# Fitting a minibinder to the aromatic face of a DUF1566 protein

This site on the target, a DUF1566 domain-containing protein, mixes tryptophan and tyrosine rings with charged and polar groups. A binder has to cover the rings while leaving the polar groups either a partner or access to water. Here a 90-residue minibinder meets the site with its second and third helices.

Target sequence: MKITRTMTIETNEIQIGDRIEVGHYTATCQKLVGEGLALFLLDQYLDKAMQMNKKNTNAGGYDASDLRKELNSGKILDEFAPLELVPFKNGDLLRLPFYGELFGHDDWYNSGAVEPDDCEQWPLMKERANRIAERKGESYEWGWIQNIRQGSATYFCIVDSDGNAYYWGASHSFGVRPAFLIKLS

Starting binder: MRFGASLISESGKESLRRVADGRVPSNSAEDVALELGKAFSSMLPETADERATVPDVRDRGADVLEKLIASGDVEALKAFARELLEEADQ

Computed backbone of the complex, before any changes:
């Protein structure tokens, strides 16, 4: 007789595809980064849609964006408080994904249309469905990506509700799926 | 090709039909424009020449959609979707 059981356990070992709770959200491990670090991406968009910038400009890129500042503000970080987040190299605790992490360096990226990033595609993001997320249980949300549309004065890249790449003006409000680092003990 | 309609995928065409037929669940111009925008985001270029045109075509699409969102003109969005479908059927 074969018996199969499924259970949730606490562990200090994390694998790609493992899911953790973050307040009322969940997040899935996308990458094991080395030095005991795991990179997670939120499974949902944050409840609040956000502008990339109040002004419709991509000047200074994501680094200079209002969204980057807001994403690392105390209000949003409080929702992650049970987790001990490890800063990225630039000091941020939360960040948007890069184009390369979601889509790889595809033909559109290689045409020069996308601000370069040295990222490799996350294995799970090879599946289009994993690039799709809901916000507050609503169907078919668009979400921000860090990269600008190179040569534009206003556009940042987005992922649409079908998981395809596009771009839109920085002052529009879209979903935000933060990426973050957790240390494995 | 003004908007590159020959590059629109079958799923992109279905999004355009949904807009044109008024089958988007929302009455907001923003939601209708986002559905329409899938025509541009789902493009399937096959040749080097086609791939080279996609950035410019996507820019023109985004510019029109942002203007139509600002105007709130859902009927203009539906008309745009019909125009793209007609161009795609060449």
């Amino acid at each position: 007789m074969k018996i199969t059981r499924t259970m949730t356990i606490e562990t200090n070992e994390i694998q790609i595809g493992d899911r953790i709770e973050v307040g009322h959200y969940t997040a899935t491990c996308q990458k094991l980064v080395g030095e005991g670090l795991a990179l997670f991406l939120l499974d949902q968009y944050l409840d609040k849609a956000m502008q990339m910038n109040k002004k419709n400009t991509n000047a200074g890129g994501y680094d200079a964006s209002d969204l980057r500042k807001e994403l690392n503000s105390g209000k949003i970080l409080d929702e992650f408080a049970p987790l001990e987040l490890v800063p990225f190299k630039n000091g941020d605790l939360l960040r948007l994904p890069f184009y390369g992490e979601l889509f790889g360096h595809d033909d559109w990226y290689n045409s020069g249309a996308v601000e370069p990033d040295d990222c490799e595609q996350w294995p799970l993001m090879k599946e289009r469905a994993n690039r799709i997320a809901e916000r507050k249980g609503e169907s078919y949300e668009w979400g921000w990506i860090q990269n600008i549309r190179q040569g534009s004065a206003t556009y940042f890249c987005i992922v649409d509700s079908d998981g395809n790449a596009y771009y839109w003006g920085a002052s529009h409000s879209f979903g935000v799926r933060p990426a973050f680092l957790i240390k494995l003990s | 090709m003004r908007f590159g309609a020959s590059l629109i995928s079958e799923s992109g065409k279905e999004s355009l039909r949904r807009v044109a037929d008024g089958r988007v669940p929302s009455n907001s111009a923003e939601d209708v424009a986002l559905e329409l925008g899938k025509a541009f985001s789902s493009m399937l270029p096959e040749t080097a020449d086609e791939r080279a045109t996609v950035p410019d075509v996507r820019d023109r699409g985004a510019d029109v959609l942002e203007k139509l969102i600002a105007s709130g003109d859902v009927e203009a969005l539906k008309a745009f979707a019909r125009e793209l479908l007609e161009e795609a059927d060449q």

Every verdict on binding is computed from predicted structures, and nothing is measured. Each step mutates the current lead, the best binder design so far, and is judged against it.

## Helix 3 and the target's aromatic strands

Step 1. Binder Arg58 lies against target Tyr166 and Tyr167, with a backbone hydrogen bond to Tyr166. Would you agree that R58D makes a better binder?

Result: No, predicted binding is far worse, and no reliable pose emerges. A short, acidic side chain probably cannot cover the rings as arginine does.

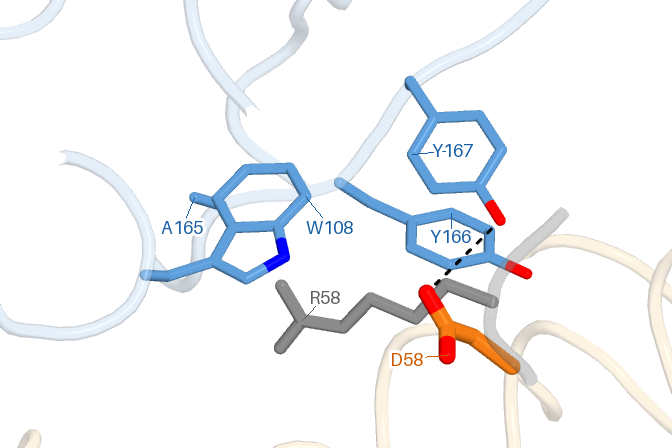
R58D beside target Tyr166 and Tyr167, with the old side chain gray, the new one orange and target residues blue. In every panel, a dashed line is a polar contact in that particular model; some don't hold up in repeat predictions, and the text doesn't count them.

Step 2. Binder Ala62 touches target Tyr155 and Tyr167, and its backbone hydrogen-bonds to Tyr166. How does A62P affect the favourability of binding?

Result: It is essentially unaffected in the prediction, so Ala62 stays. Proline meets target Tyr155, Tyr166 and Trp168 in a shifted pose, where contacts gained at Tyr140 and Asp162 may offset others lost at His172 and Ser161.

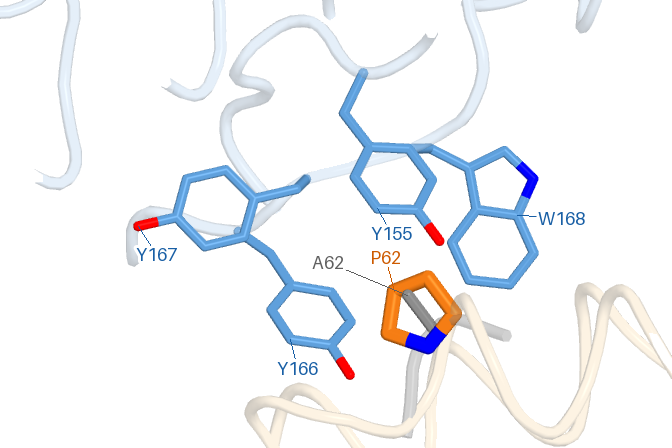
A62P among target Tyr155, Tyr166, Tyr167 and Trp168.

Step 3. Binder Leu65 rests on target Trp168. Is the L65V variant a stronger binder or a weaker one?

Result: A far weaker one, as modelled. Valine still touches Trp168, so the contacts do not explain the drop, though its shorter reach and poorer fit to helices may contribute.

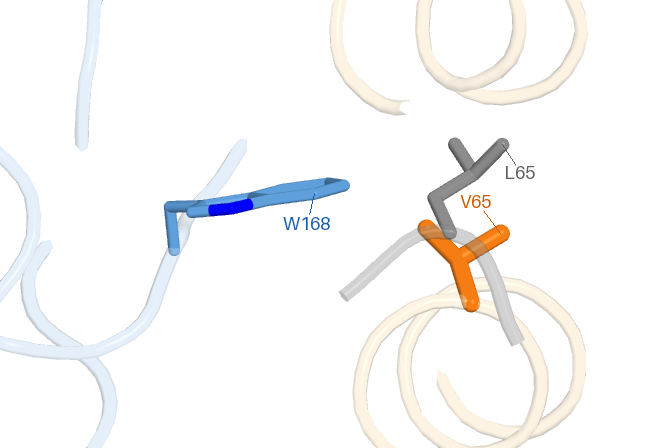
L65V next to target Trp168.

Step 4. Binder Glu66 lies against target Tyr155 and hydrogen-bonds to Trp168 and the Gly169 backbone. Is E66V a gain or a loss?

Result: Seemingly a large loss, with no dependable pose predicted. The likely cause is that valine's side chain cannot form hydrogen bonds.

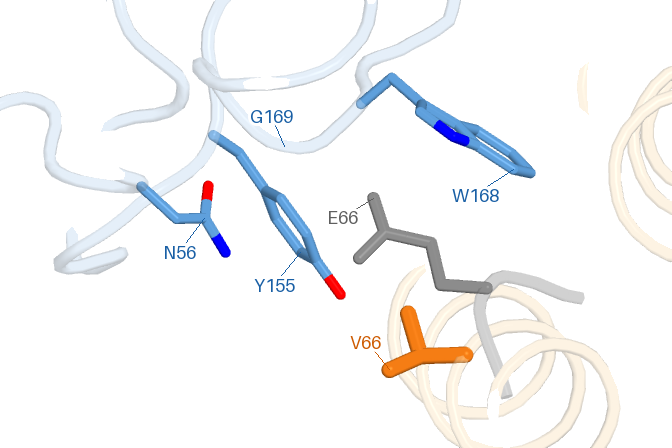
E66V near target Tyr155, Trp168 and Gly169.

Step 5. Binder Pro55 touches target Trp108, and binder Leu65 touches target Trp168. Do P55Q and L65E together give a better, worse or equivalent binder?

Result: A far worse binder is predicted. Both contacts persist and Gln55 also reaches target Asp107, but the pose moves and binder Arg51 loses its salt bridge to that aspartate. Placing a charge against Trp168 is a plausible cost, though neither mutation is tested alone.

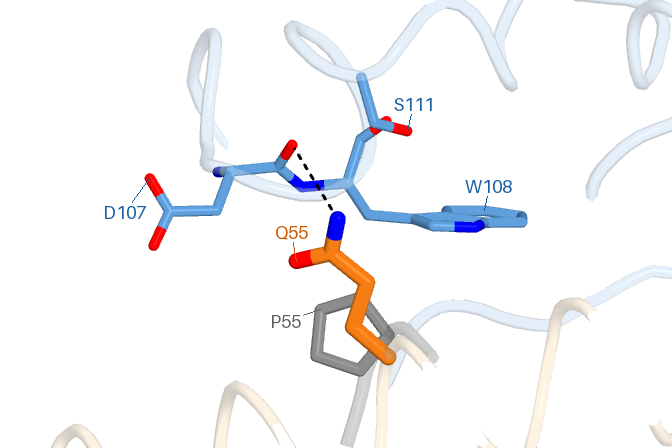
P55Q near target Asp107 and Trp108, with the old binder laid onto the new pose.

Step 6. Binder Val54 grazes target Trp108, while binder Arg58 covers target Tyr166 and Tyr167. Is the binder improved by V54M with R58I?

Result: It appears not; computed binding worsens greatly. Met54 finds no lasting contact, and although Ile58 still touches both tyrosines, backbone hydrogen bonds from binder positions 58 and 62 to target Tyr166 disappear. Nonpolar contact alone may be insufficient at 58.

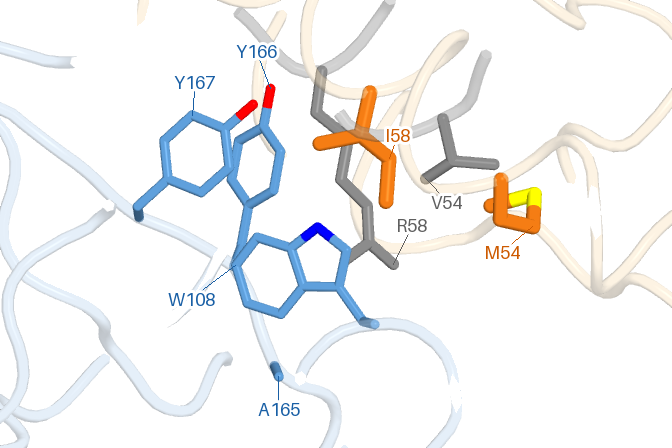
V54M and R58I near target Trp108, Tyr166 and Tyr167.

## Helix 2 and the middle of the interface

Step 7. The starting design is still the current lead, and its Leu34 contacts target Trp142 and Phe174. Does the claim that L34F binds better hold?

Result: Yes, it is predicted to bind better and becomes the current lead. Phe34 keeps both contacts and adds target Trp168 and His172, suggesting that a ring fills this aromatic cluster more fully. The pose shifts, with binder Asp63 gaining a salt bridge to target Arg149 and binder Arg51 losing its bridge to target Asp107.

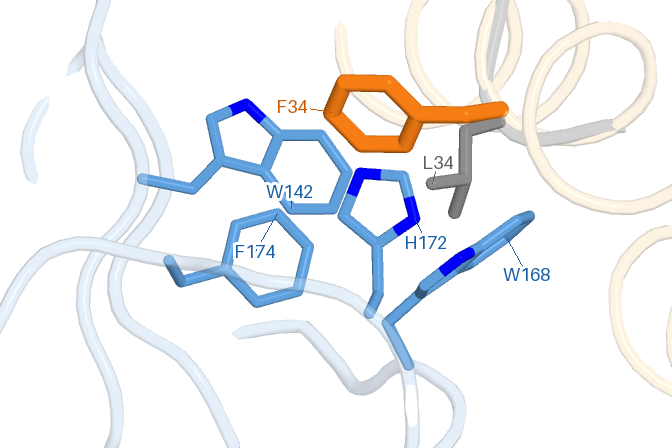
L34F among target Trp142, Trp168, His172 and Phe174, with the old binder laid onto the new pose.

Step 8. Binder Arg58 now lies against target Trp108 and Tyr166, with hydrogen bonds to Tyr166 and the Ala165 backbone. What does R58Y do to the favourability of binding?

Result: It falls sharply in the prediction, leaving the pose uncertain. A rigid ring probably cannot reproduce arginine's flexible reach and charged tip.

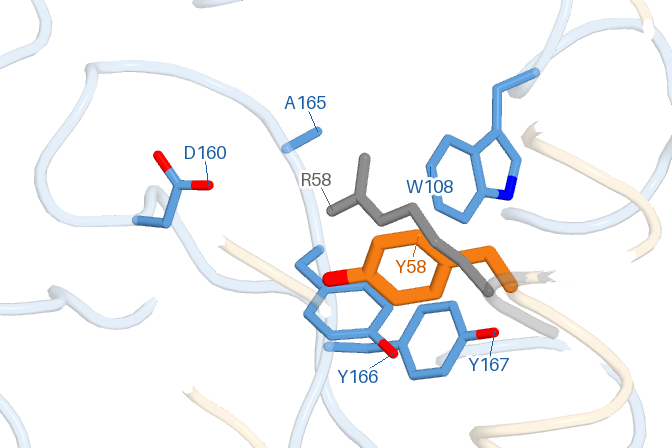
R58Y laid onto the earlier pose, near target Trp108, Ala165 and Tyr166.

Step 9. Binder Asp59 forms a salt bridge with target Arg149, and binder Leu65 covers target Trp168. Do D59E and L65A make binding stronger or weaker?

Result: Far weaker, by prediction, with no settled pose. Glutamate may misplace the charge, alanine may leave the ring exposed, or both.

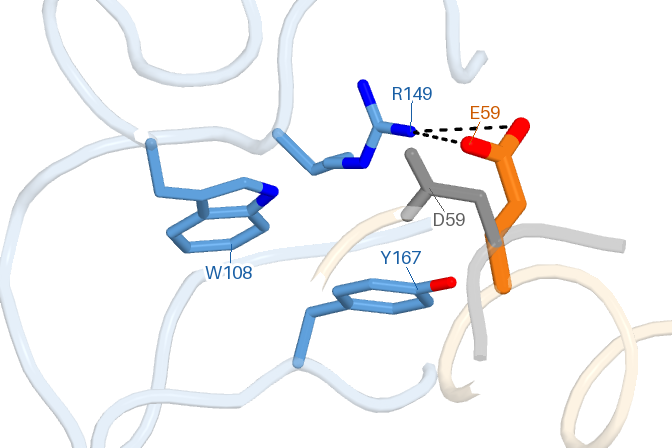
D59E near target Trp108, Arg149 and Tyr167.

Step 10. Binder Phe34 sits among target Trp142, Trp168, His172 and Phe174. Would you call F34Q a gain or a loss?

Result: A large predicted loss. The pose shifts, and Gln34 retains only Trp142 and Phe174. Leucine reaches the same residues, so the advantage of phenylalanine over both probably lies in its broad, nonpolar face.

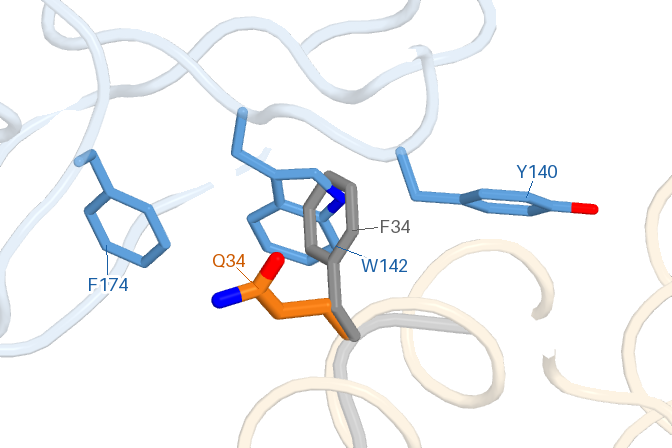
F34Q near target Tyr140, Trp142 and Phe174, with the old binder laid onto the new pose.

Step 11. Binder Ser41 touches target Trp142 and Tyr166 and hydrogen-bonds to Asp160, while binder Arg58 spans target Trp108 and Tyr166. Is S41E with R58H better, worse or equivalent?

Result: Far worse in modelled binding, without a convincing pose. Glu41 may repel target Asp160, and histidine lacks arginine's length, but their effects cannot be separated.

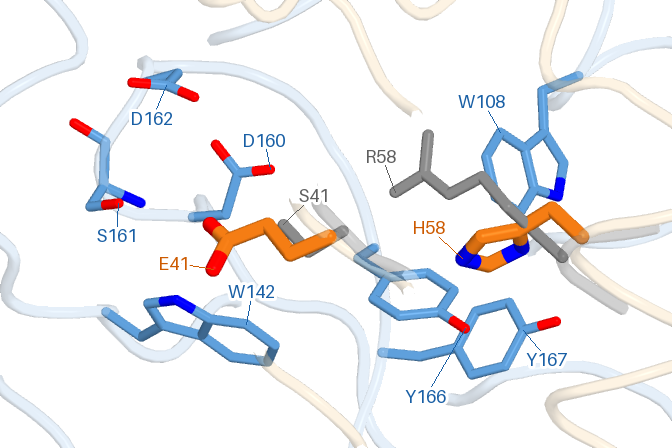
S41E and R58H laid onto the earlier pose, near target Trp108, Trp142, Asp160 and Tyr166.

Step 12. Binder Ala62 meets target Tyr155 through packing and a backbone hydrogen bond, a turn from where binder Arg58 meets target Trp108 and Tyr166. Do R58D and A62L improve the binder?

Result: Apparently not; expected binding drops steeply and no clear pose forms. R58D alone harms the starting design, so this says little about leucine at 62.

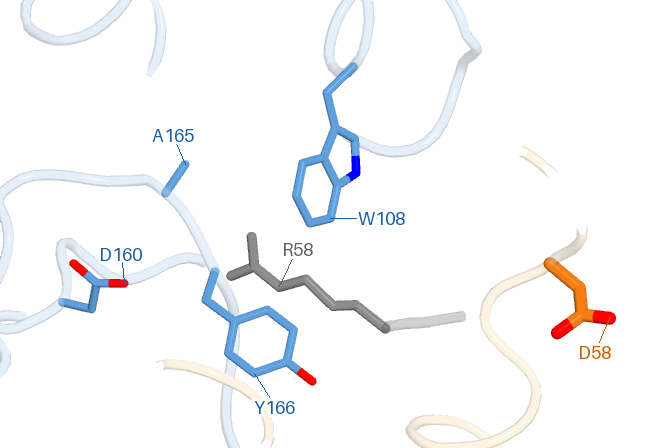
R58D laid onto the earlier pose, near target Trp108, Asp160 and Tyr166.

Step 13. Binder Ser41 hydrogen-bonds to target Asp160, and binder Asp63 pairs with target Arg149. Is it fair to claim that S41I with D63L binds better?

Result: No, it is predicted to bind far worse, and its placement is unreliable. Both mutations take a polar partner from a charged target residue, which may outweigh any added nonpolar contact.

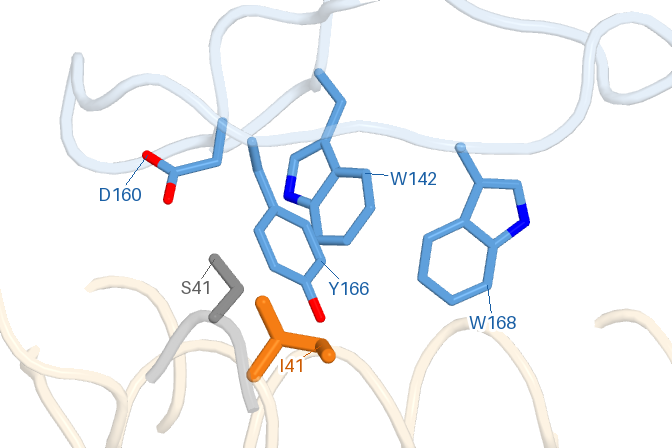
S41I among target Trp142, Asp160 and Tyr166.

## Around target Trp168

Step 14. Binder Glu30 hydrogen-bonds to target Ser171 and His172, and binder Leu65 leans on target Trp168. How does the favourability of binding respond to E30Q with L65V?

Result: The computed favourability goes far down, with no trustworthy pose. L65V is damaging by itself in step 3, so the effect of removing the charge at 30 remains unclear.

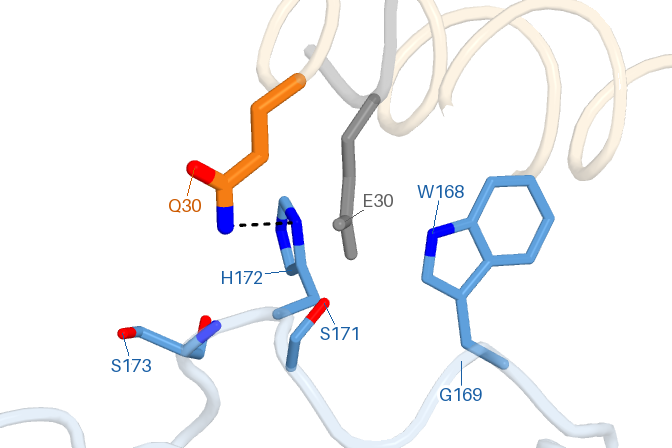
E30Q near target Trp168, Ser171 and His172.

Step 15. Binder Ala33 only brushes target Trp168. Which describes the A33E variant, stronger or weaker?

Result: Much weaker, according to a prediction that yields no firm pose. There is probably little room for a larger, charged side chain beside the ring.

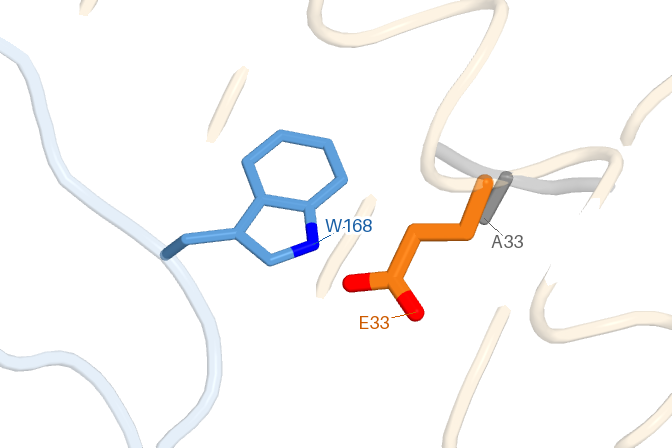
A33E beside target Trp168.

Step 16. Binder Gly37 lightly contacts target Trp142, Tyr166 and Trp168. Binder Glu66 now hydrogen-bonds along the target from Ser152 to Tyr155. Do G37P and E66F amount to a gain or a loss?

Result: A heavy predicted loss, with the pose unresolved. Proline may distort helix 2, and phenylalanine cannot supply glutamate's side-chain hydrogen bonds. Either could be responsible.

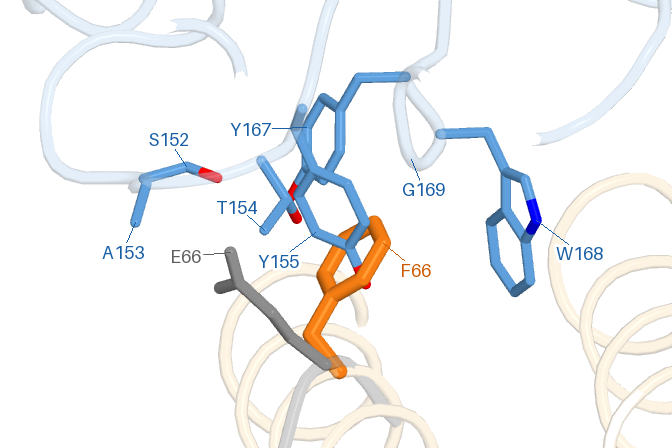
E66F laid onto the earlier pose, near target Ser152, Ala153, Thr154 and Tyr155.

Step 17. Binder Asp63 bridges to target Arg149, and binder Leu65 sits on target Trp168. How does D63R with L65P rate: better, worse or equivalent?

Result: Far worse for predicted binding, with no credible pose. Arg63 probably repels target Arg149, while proline may kink helix 3.

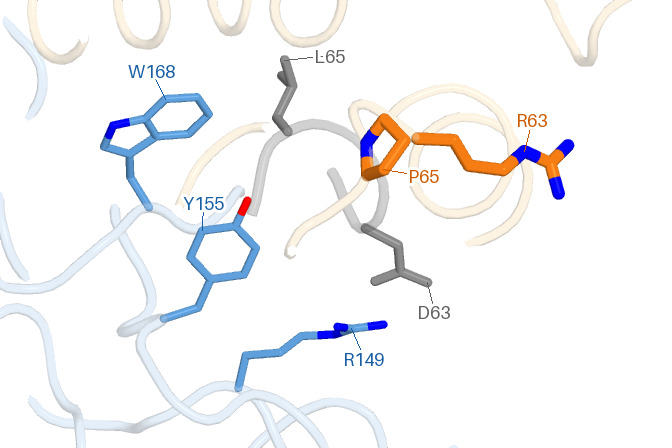
D63R and L65P laid onto the earlier pose, near target Arg149, Tyr155 and Trp168.

Step 18. Binder Glu30 hydrogen-bonds to target Ser171 and His172, while Pro55 has no consistent target contact in the current lead. Is the binder improved by E30D with P55Q?

Result: It appears so; predicted binding improves, and both mutations are kept. Asp30 hydrogen-bonds to target Trp168 and His172 and rests against the latter, while Gln55 reaches target Trp108. Binder Ser41 exchanges its hydrogen bond to target Asp160 for simple packing. The new contacts at either mutated position may explain the gain.

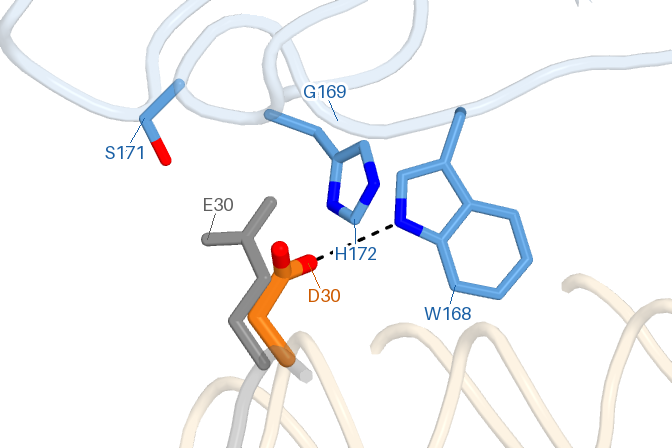
E30D near target Trp168, Ser171 and His172.

## The whole interface

The best design carries E30D, L34F and P55Q. It is predicted to bind far better than the start, with a confidently modelled interface.

Final binder: MRFGASLISESGKESLRRVADGRVPSNSADDVAFELGKAFSSMLPETADERATVQDVRDRGADVLEKLIASGDVEALKAFARELLEEADQ

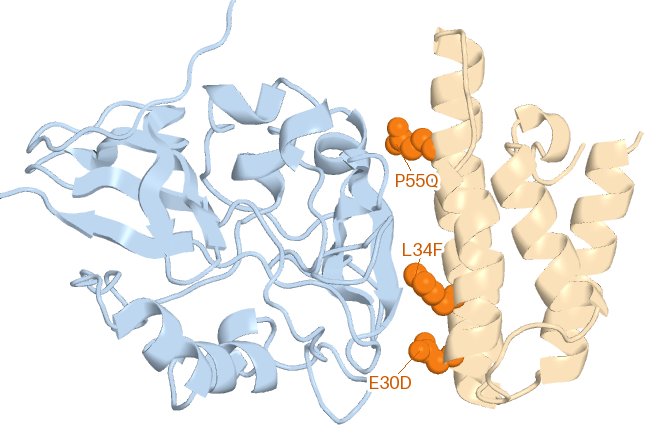
The final complex, with the target pale blue, the binder pale orange and the side chains changed by E30D, L34F and P55Q as orange spheres.

What does this target want from a binder? On helix 2, the predictions favor an aromatic ring at 34, set among target Trp142, Trp168, His172 and Phe174. They also favor a small residue at 33, and aspartate at 30 when paired with glutamine at 55 on helix 3. Small Gly37 and Ser41 seem worth keeping, though they are changed only alongside other mutations.

On helix 3, the predictions favor arginine at 58, which in the final model covers target Trp108 and Tyr166 and forms a salt bridge with Asp160. They also favor leucine at 65 against target Trp168, and glutamate at 66 to hydrogen-bond with the target's Ser152 to Thr154 loop. Less directly, they support aspartates at 59 and 63 facing target Arg149. Position 62 accepts alanine or proline in the starting design.

The changes to avoid, on these predictions, are replacing binder Arg58, shortening Leu65, putting a charge at 33 or a polar amide at 34, and removing the hydrogen-bonding side chain at 66.